Minibinder edits against a DUF192 domain-containing protein

The starting design is a helical minibinder of 91 residues, set mostly against loops of a DUF192 domain-containing protein from Pseudomonadota. All structures and effects on binding described here are computed, not measured.

Target sequence: MKNPFIPLFHATLTAALLLGAGTAAAQQPTKFRTIPLNIGIHVIQAEAAATPAQREQGLMFREKMGTNEGMVFLFGAPTTVCMWMKNTLIPLSVAFIDDQGKIVNIADMKPQSTESHCGEKPVKYALEMNQGWFKQKNIKPGTVVEGLPR

Starting design: SEEEKLKKVKKELKKLVKKIKKIVEKEGGNPEMERDLKWFIEAIEEAKSLKELLEVVQAALIHFNMYGPNSAEINEVFDKIYKVAKKAVKN

Predicted starting complex, target first:
Amino acid sequence: MKNPFIPLFHATLTAALLLGAGTAAAQQPTKFRTIPLNIGIHVIQAEAAATPAQREQGLMFREKMGTNEGMVFLFGAPTTVCMWMKNTLIPLSVAFIDDQGKIVNIADMKPQSTESHCGEKPVKYALEMNQGWFKQKNIKPGTVVEGLPR
Amino acid sequence: SEEEKLKKVKKELKKLVKKIKKIVEKEGGNPEMERDLKWFIEAIEEAKSLKELLEVVQAALIHFNMYGPNSAEINEVFDKIYKVAKKAVKN
């Protein structure tokens, strides 16, 4: 049995948009502001997903992402965060980051998979990079990410 | 039995989701979130195993993380919901 909760919710949002007001505007890509983040000497150019619409869109349908580019999801307060790769075409790794900027755990996520990956503790941020980026840079749980909005 | 455990866990999870609904109302209301919490309760009822129930909870967390920032009070209840569902599958 598929997760009926999520399809029903998305269908309702689509129906609200079908009221016809500004169909072109409703179809415009969600825009993201880019912010720099630092992990040691490494500078990341991260798009910030700060609003509900931005977090829902995430990196869906992207066909490529630059080596040091990523997306940081801003949840505003510590909570249990789960992520998946629905409609997400490129392989990603996610770092779950607590309110002190410390990486709690890192997961590799398979493209287009609906397998859930969750923070092992309540977190305030999730940082998605190309899969393997954290391993290649020898970045492990406990590492601090700098530049995160408070 | 497994069926009895599933029924008990569903009852606990629904109670927790209803608690979130009350907190949302106290904090000024959010009609979209309140509707989606009702759908979450329905999905909990429809789960046919503890594994499926955990999957429902995880998908809901993915969804409700979009609404943030939620209050600390709401987040504490979501954290409890996840712990209850995860523990039930592990045990």
């Amino acid at each position: 049995m598929k997760n009926p909760f999520i399809p029903l919710f998305h269908a309702t949002l689509t129906a609200a948009l079908l009221l016809g007001a500004g169909t072109a505007a409703a179809q415009q890509p969600t825009k993201f502001r880019t912010i720099p983040l630092n992990i040691g000497i490494h500078v990341i150019q991260a798009e910030a997903a700060a609003t509900p619409a931005q977090r829902e869109q995430g990196l869906m349908f992207r066909e490529k992402m630059g080596t040091n580019e990523g997306m940081v999801f801003l949840f505003g307060a510590p909570t249990t965060v789960c992520m998946w790769m629905k409609n997400t075409l490129i392989p990603l790794s996610v770092a779950f980051i607590d309110d002190q900027g410390k990486i709690v755990n890192i997961a590799d996520m398979k493209p287009q998979s609906t397998e859930s990956h969750c923070g092992e503790k309540p977190v305030k941020y999730a940082l998605e990079m190309n899969q393997g980026w954290f391993k290649q840079k020898n970045i492990k749980p406990g590492t601090v990410v700098e530049g995160l909005p408070r | 039995s497994e069926e009895e455990k599933l029924k008990k866990v569903k009852k606990e999870l629904k109670k927790l989701v209803k608690k979130i609904k009350k907190i949302v109302e106290k904090e000024g209301g959010n009609p979209e979130m309140e509707r989606d919490l009702k759908w979450f309760i329905e999905a909990i009822e429809e789960a046919k195993s503890l594994k499926e129930l955990l999957e429902v909870v995880q998908a809901a967390l993915i969804h409700f993380n979009m609404y943030g920032p939620n209050s600390a009070e709401i987040n504490e209840v979501f954290d409890k919901i996840y712990k209850v569902a995860k523990k039930a599958v592990k045990n």

Binder helices 2 and 3 surround target Phe5 with Trp39, Phe40, Ala43, Ala60, His63 and Phe64. Helix 3 also lies along the target stretch from Thr80 to Trp84, while the backbone around its end hydrogen-bonds to target Arg55. On helix 4, Asn75, Asp79 and Tyr82 cover target Thr79, Thr80 and Cys118. Each candidate is made from the best design so far, called the parent.

1. Against the target, the Met66→Tyr + Tyr82→Ala form is predicted to perform far worse than the parent. In the parent, Met66 rests on target Glu56, and Tyr82 on target Thr80 and Cys118. The candidate cannot be placed reliably, so crowding at 66 and lost ring packing at 82 are only possible causes.

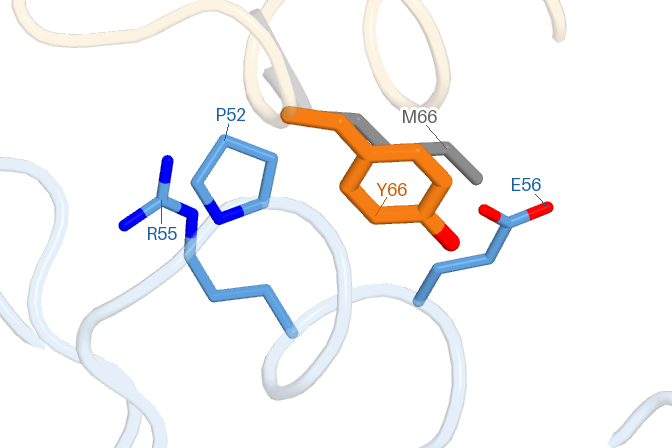
Met66→Tyr beside target Pro52, Arg55 and Glu56, with the old side chain gray, the new one orange and target residues blue. Here and below, any dashes link polar atoms that lie close in one sampled model; some don't hold up in repeat predictions, and the text doesn't count them.

2. The Trp39→Val + Pro69→Lys variant shows reduced predicted binding. Val39 only grazes target Phe5, and binder Phe64 loses its contact with that ring. Lys69 meets target Gly76 as proline does, so the smaller side chain at 39 is the likelier cause.

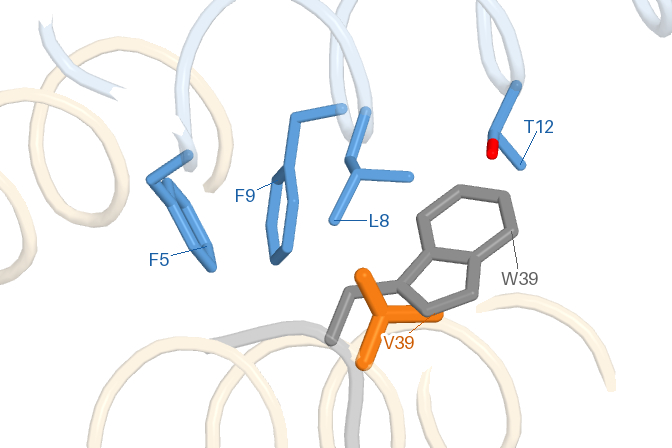
Trp39→Val with target Phe5, Leu8, Phe9 and Thr12.

3. The binder bearing Lys48→Trp + Asp79→Ser is computed to underperform the parent by a wide margin. Lys48 sits in a loop with no lasting target contact, whereas Asp79 hydrogen-bonds to the backbone and side chain of target Thr80. Serine may be too short to do this, but no dependable pose emerges to check.

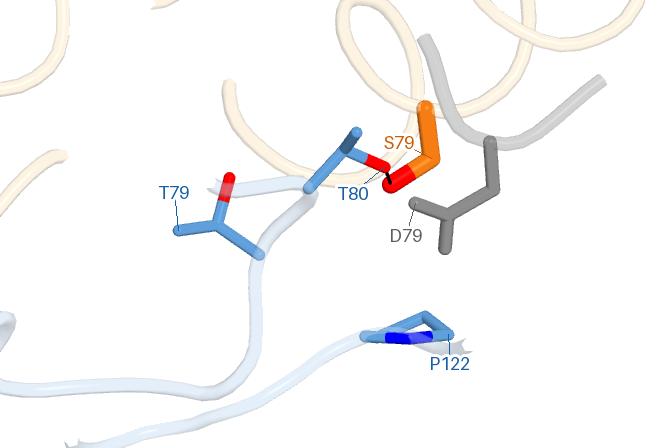
Asp79→Ser with target Thr79, Thr80 and Pro122.

4. Asp36→Asn + Asn75→Phe in the binder is expected to lower affinity. Position 36 just brushes target Phe5 either way. The new ring at 75 lies against target Ala77 and Thr79 but cannot keep asparagine's hydrogen bond to the latter. The binder's nearby loop also loses its hold on target Arg55 and Gly76, suggesting that the added packing does not repay the losses.

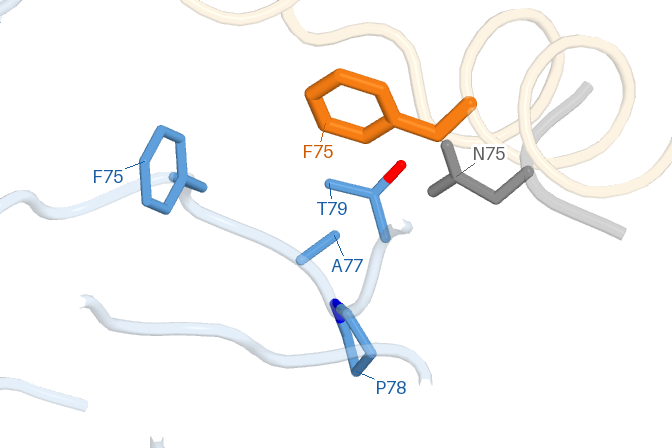
Asn75→Phe with target Phe75, Ala77, Pro78 and Thr79.

5. The Ala59→Ile + Tyr82→Ser form is modelled to perform far worse than the parent. Ala59 lies at the fringe of target Trp84, and the candidate has no trustworthy placement. As in candidate 1, the ring covering target Thr80 and Cys118 is removed, a plausible cause that neither candidate isolates.

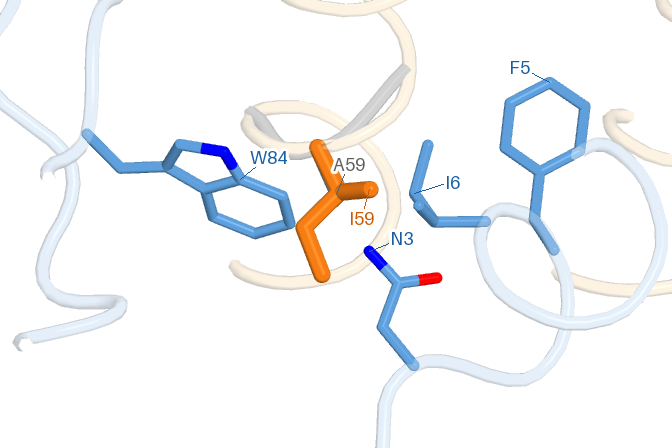
Ala59→Ile laid onto the parent's pose, with target Asn3, Phe5, Ile6 and Trp84.

6. The Met66→Phe variant shows weaker computed binding. Phe66 keeps the backbone hydrogen bond to target Arg55 and the contact with target Glu56, and adds packing against the arginine. These contacts do not explain the decline, though flexible methionine may fit this target helix better than a rigid ring.

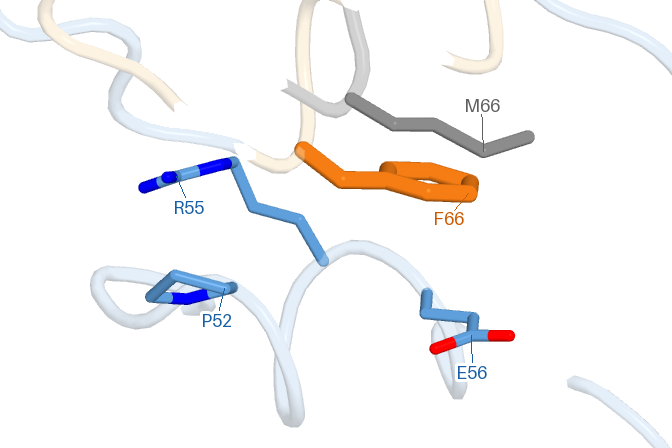
Met66→Phe with target Pro52, Arg55 and Glu56.

7. The binder bearing Trp39→Phe + Tyr67→Lys is predicted to outperform the parent greatly. Where tryptophan rests on target Phe5, Phe39 also reaches target Met1, Asn3 and Pro4, with a backbone hydrogen bond to that asparagine. Tyr67 only skims target Arg55, whereas Lys67 forms a salt bridge with target Glu56. A better-fitting ring, complementary charge or both could explain the gain. Both edits are carried forward.

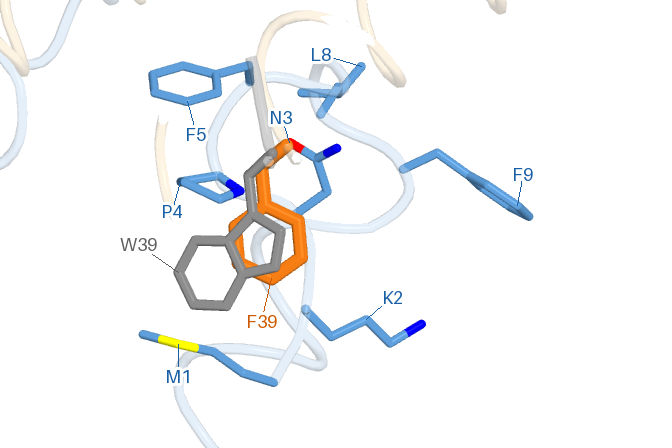
Trp39→Phe with target Met1 through Phe5, Leu8 and Phe9.

8. Ala43→Gly + Asn75→Asp is expected to lower affinity sharply. Without its methyl group, position 43 largely loses touch with target Phe5 and Ile6, and glycine may also loosen helix 2. Asp75 stays against target Thr79 but lacks the hydrogen bond. Either edit could be responsible.

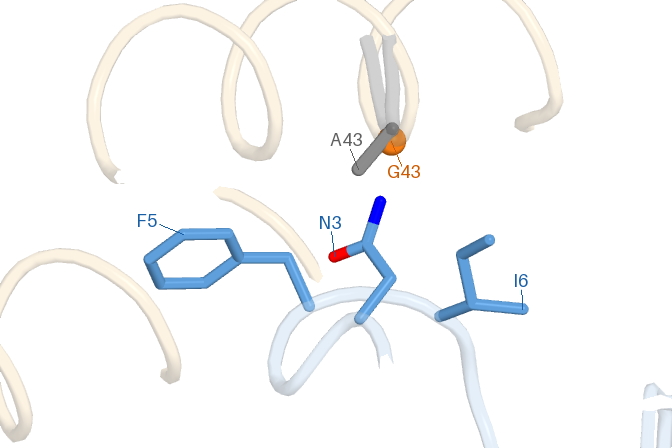
Ala43→Gly with target Asn3, Phe5 and Ile6.

9. Against the target, the Gly68→Ser + Asp79→Asn form is predicted to fare much worse than the parent. Asn79 preserves the hydrogen bonds to target Thr80, but Ser68 loses the backbone bond to target Arg55. Glycine allows backbone angles that other residues resist, which this binder loop may need.

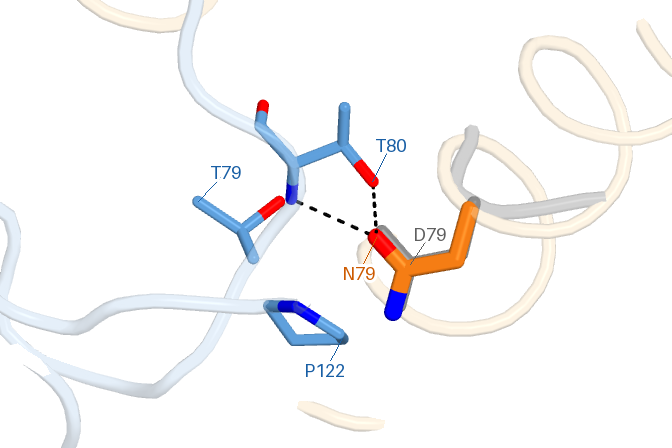
Asp79→Asn with target Thr79, Thr80 and Pro122.

10. The Glu46→Ala + Leu61→Met variant shows greatly reduced binding in the prediction. Shortening position 46 removes its packing against target Ile6, and position 61 shifts from target Cys82 to Thr80. Binder Arg35 also parts from target Met1. With both patches disturbed, the cause is unresolved.

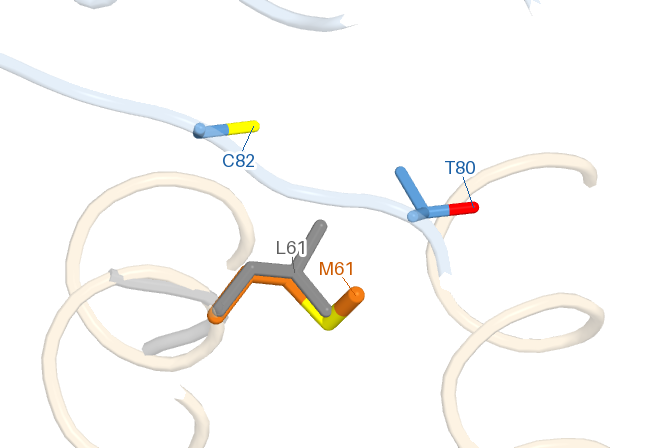
Leu61→Met with target Thr80 and Cys82.

11. The binder bearing Gly68→Glu + Tyr82→Trp is computed to fall far short of the parent. It replaces the glycine bonded to target Arg55 and enlarges the ring lying on target Thr80 and Cys118. Loop strain or excess bulk could matter, but the modelled complex is too uncertain to tell.

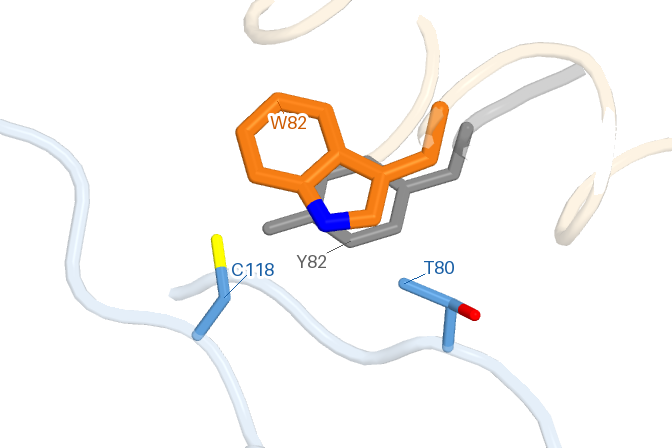
Tyr82→Trp with target Thr80 and Cys118.

12. Asp79→Asn alone is expected to leave affinity about the same. The amide bonds to the backbone and side chain of target Thr80 as the carboxylate does, so the charge appears dispensable. This points to Gly68→Ser as the damaging edit in candidate 9. The parent stays unchanged.

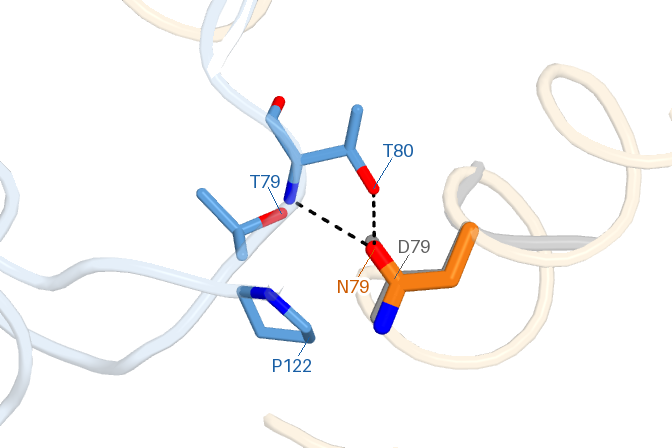
Asp79→Asn beside target Thr79, Thr80 and Pro122.

13. The Ala59→Lys form is predicted to perform better than the parent. Both side chains lie against target Trp84, and no new partner appears. Lysine's long chain may cover the indole more fully, or its charge may interact favorably with the ring. The edit is carried forward.

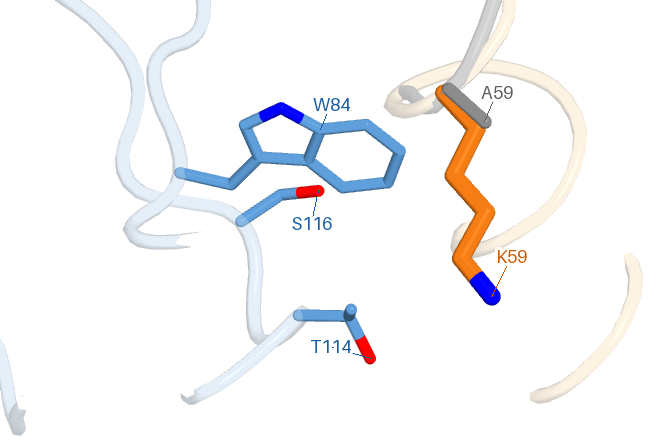
Ala59→Lys with target Trp84, Thr114 and Ser116.

14. The Leu61→Ile + Asp79→Asn variant shows improved predicted binding. Ile61 adds target Val81 to leucine's contacts with target Thr80 and Cys82. Binder Asn65 gains packing on that valine and a hydrogen bond to the backbone of target Cys82, although binder Lys67 loses its salt bridge. Since Asn79 keeps the same bonds and is neutral in candidate 12, isoleucine's different branching probably supplies the gain. Both edits are carried forward.

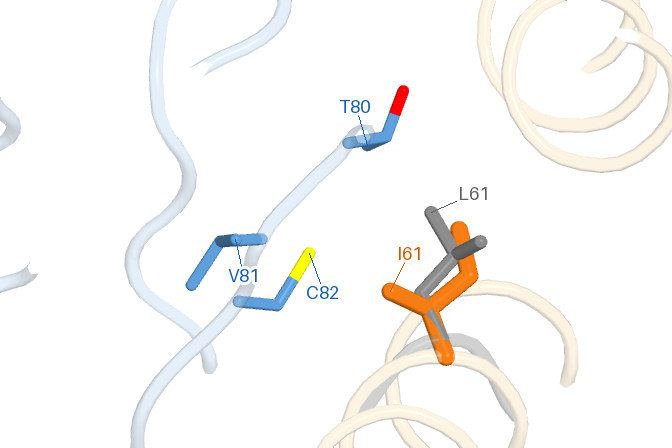
Leu61→Ile with target Thr80, Val81 and Cys82.

15. The binder bearing Phe40→Leu + Asn65→Asp is modelled to underperform the parent severely. In the parent, Phe40 presses on target Phe5, and Asn65 bonds to the backbone of target Thr80 and Cys82. Aspartate lacks the amide's hydrogen-bond donor and leucine lacks the ring. Either loss might explain why no reliable pose is found.

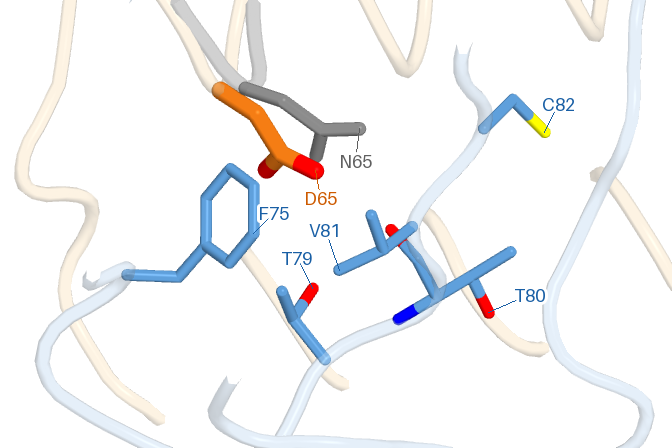
Asn65→Asp laid onto the parent's pose, with target Phe75 and Thr79 through Cys82.

16. Phe39→Ser + Asn75→Leu is expected to lower affinity steeply. Ser39 keeps the backbone bond to target Asn3 and contact with target Phe5, but no longer packs against target Asn3 or Pro4. Leu75 touches target Thr79 without bonding to it. Binder Asn79 picks up a bond to that threonine, apparently too little to compensate.

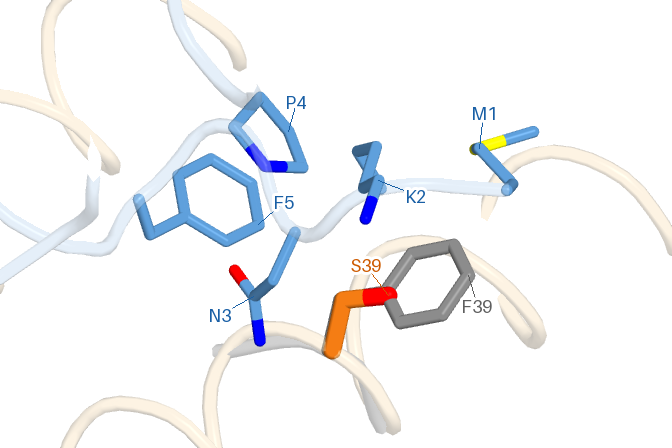
Phe39→Ser with target Met1 through Phe5.

17. Against the target, the Ile61→Ser + Met66→Trp form is predicted to perform far worse than the parent. Ser61 bonds to the backbone of target Thr80 but gives up packing on target Thr80 and Val81. Trp66 trades target Met83 for Trp84, and binder Asn65 loses its bond to target Cys82. Lost hydrophobic bulk at 61 and a large ring at 66 may both contribute.

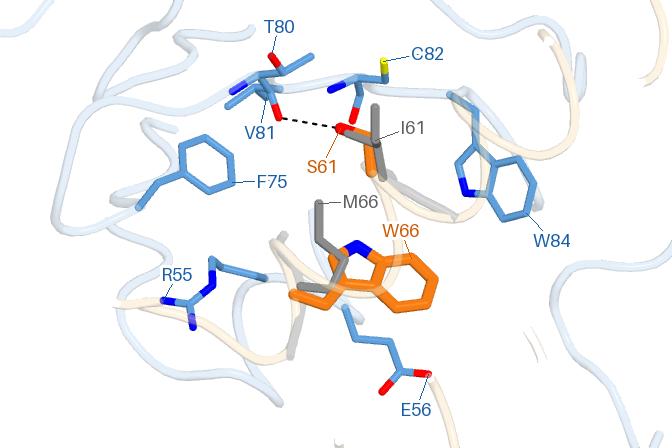
Ile61→Ser + Met66→Trp with target Arg55, Glu56, Thr80 through Cys82, and Trp84.

The best design overall is candidate 14, carrying Trp39→Phe + Ala59→Lys + Leu61→Ile + Tyr67→Lys + Asp79→Asn. It is predicted to bind far better than the start, and its interface is modelled with confidence.

Final design: SEEEKLKKVKKELKKLVKKIKKIVEKEGGNPEMERDLKFFIEAIEEAKSLKELLEVVQKAIIHFNMKGPNSAEINEVFNKIYKVAKKAVKN

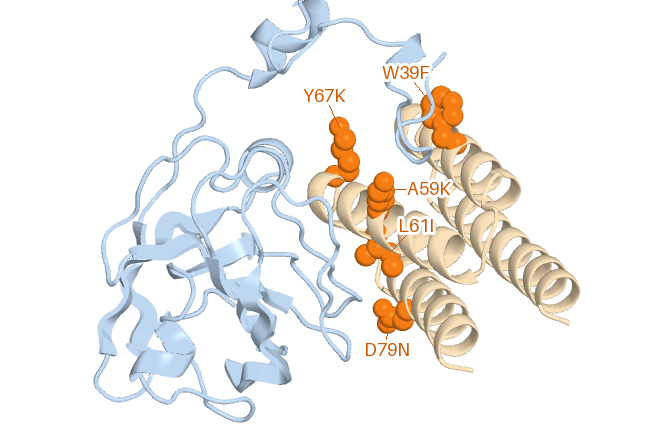
The final complex, with the target pale blue, the binder pale orange and side chains that differ from the start as orange spheres.

The predictions favor a binder that encloses target Phe5 with Phe39, Phe40, Ala60, His63 and Phe64. Along target Thr80 to Trp84, they favor branched hydrophobic side chains at binder positions 61 and 62, lysine at 59 beside the indole, and an amide at 65 to bond with the target backbone. Near target Arg55, the preferred binder residues are flexible Met66 and loop Gly68. Binder Lys67 accompanies the largest gain, but is never tested alone, and its salt bridge does not persist. On helix 4, the predictions favor hydrogen-bonding partners for target Thr79 and Thr80, namely asparagine at 75 and aspartate or asparagine at 79, with tyrosine packing at 82.

The clearest things to avoid in the binder are phenylalanine at 66 and replacement of Gly68. Paired edits, which are less conclusive, also argue against other rings at 66, small side chains at 39 or 61, glycine at 43, and replacing Asn65, Asn75 or Tyr82.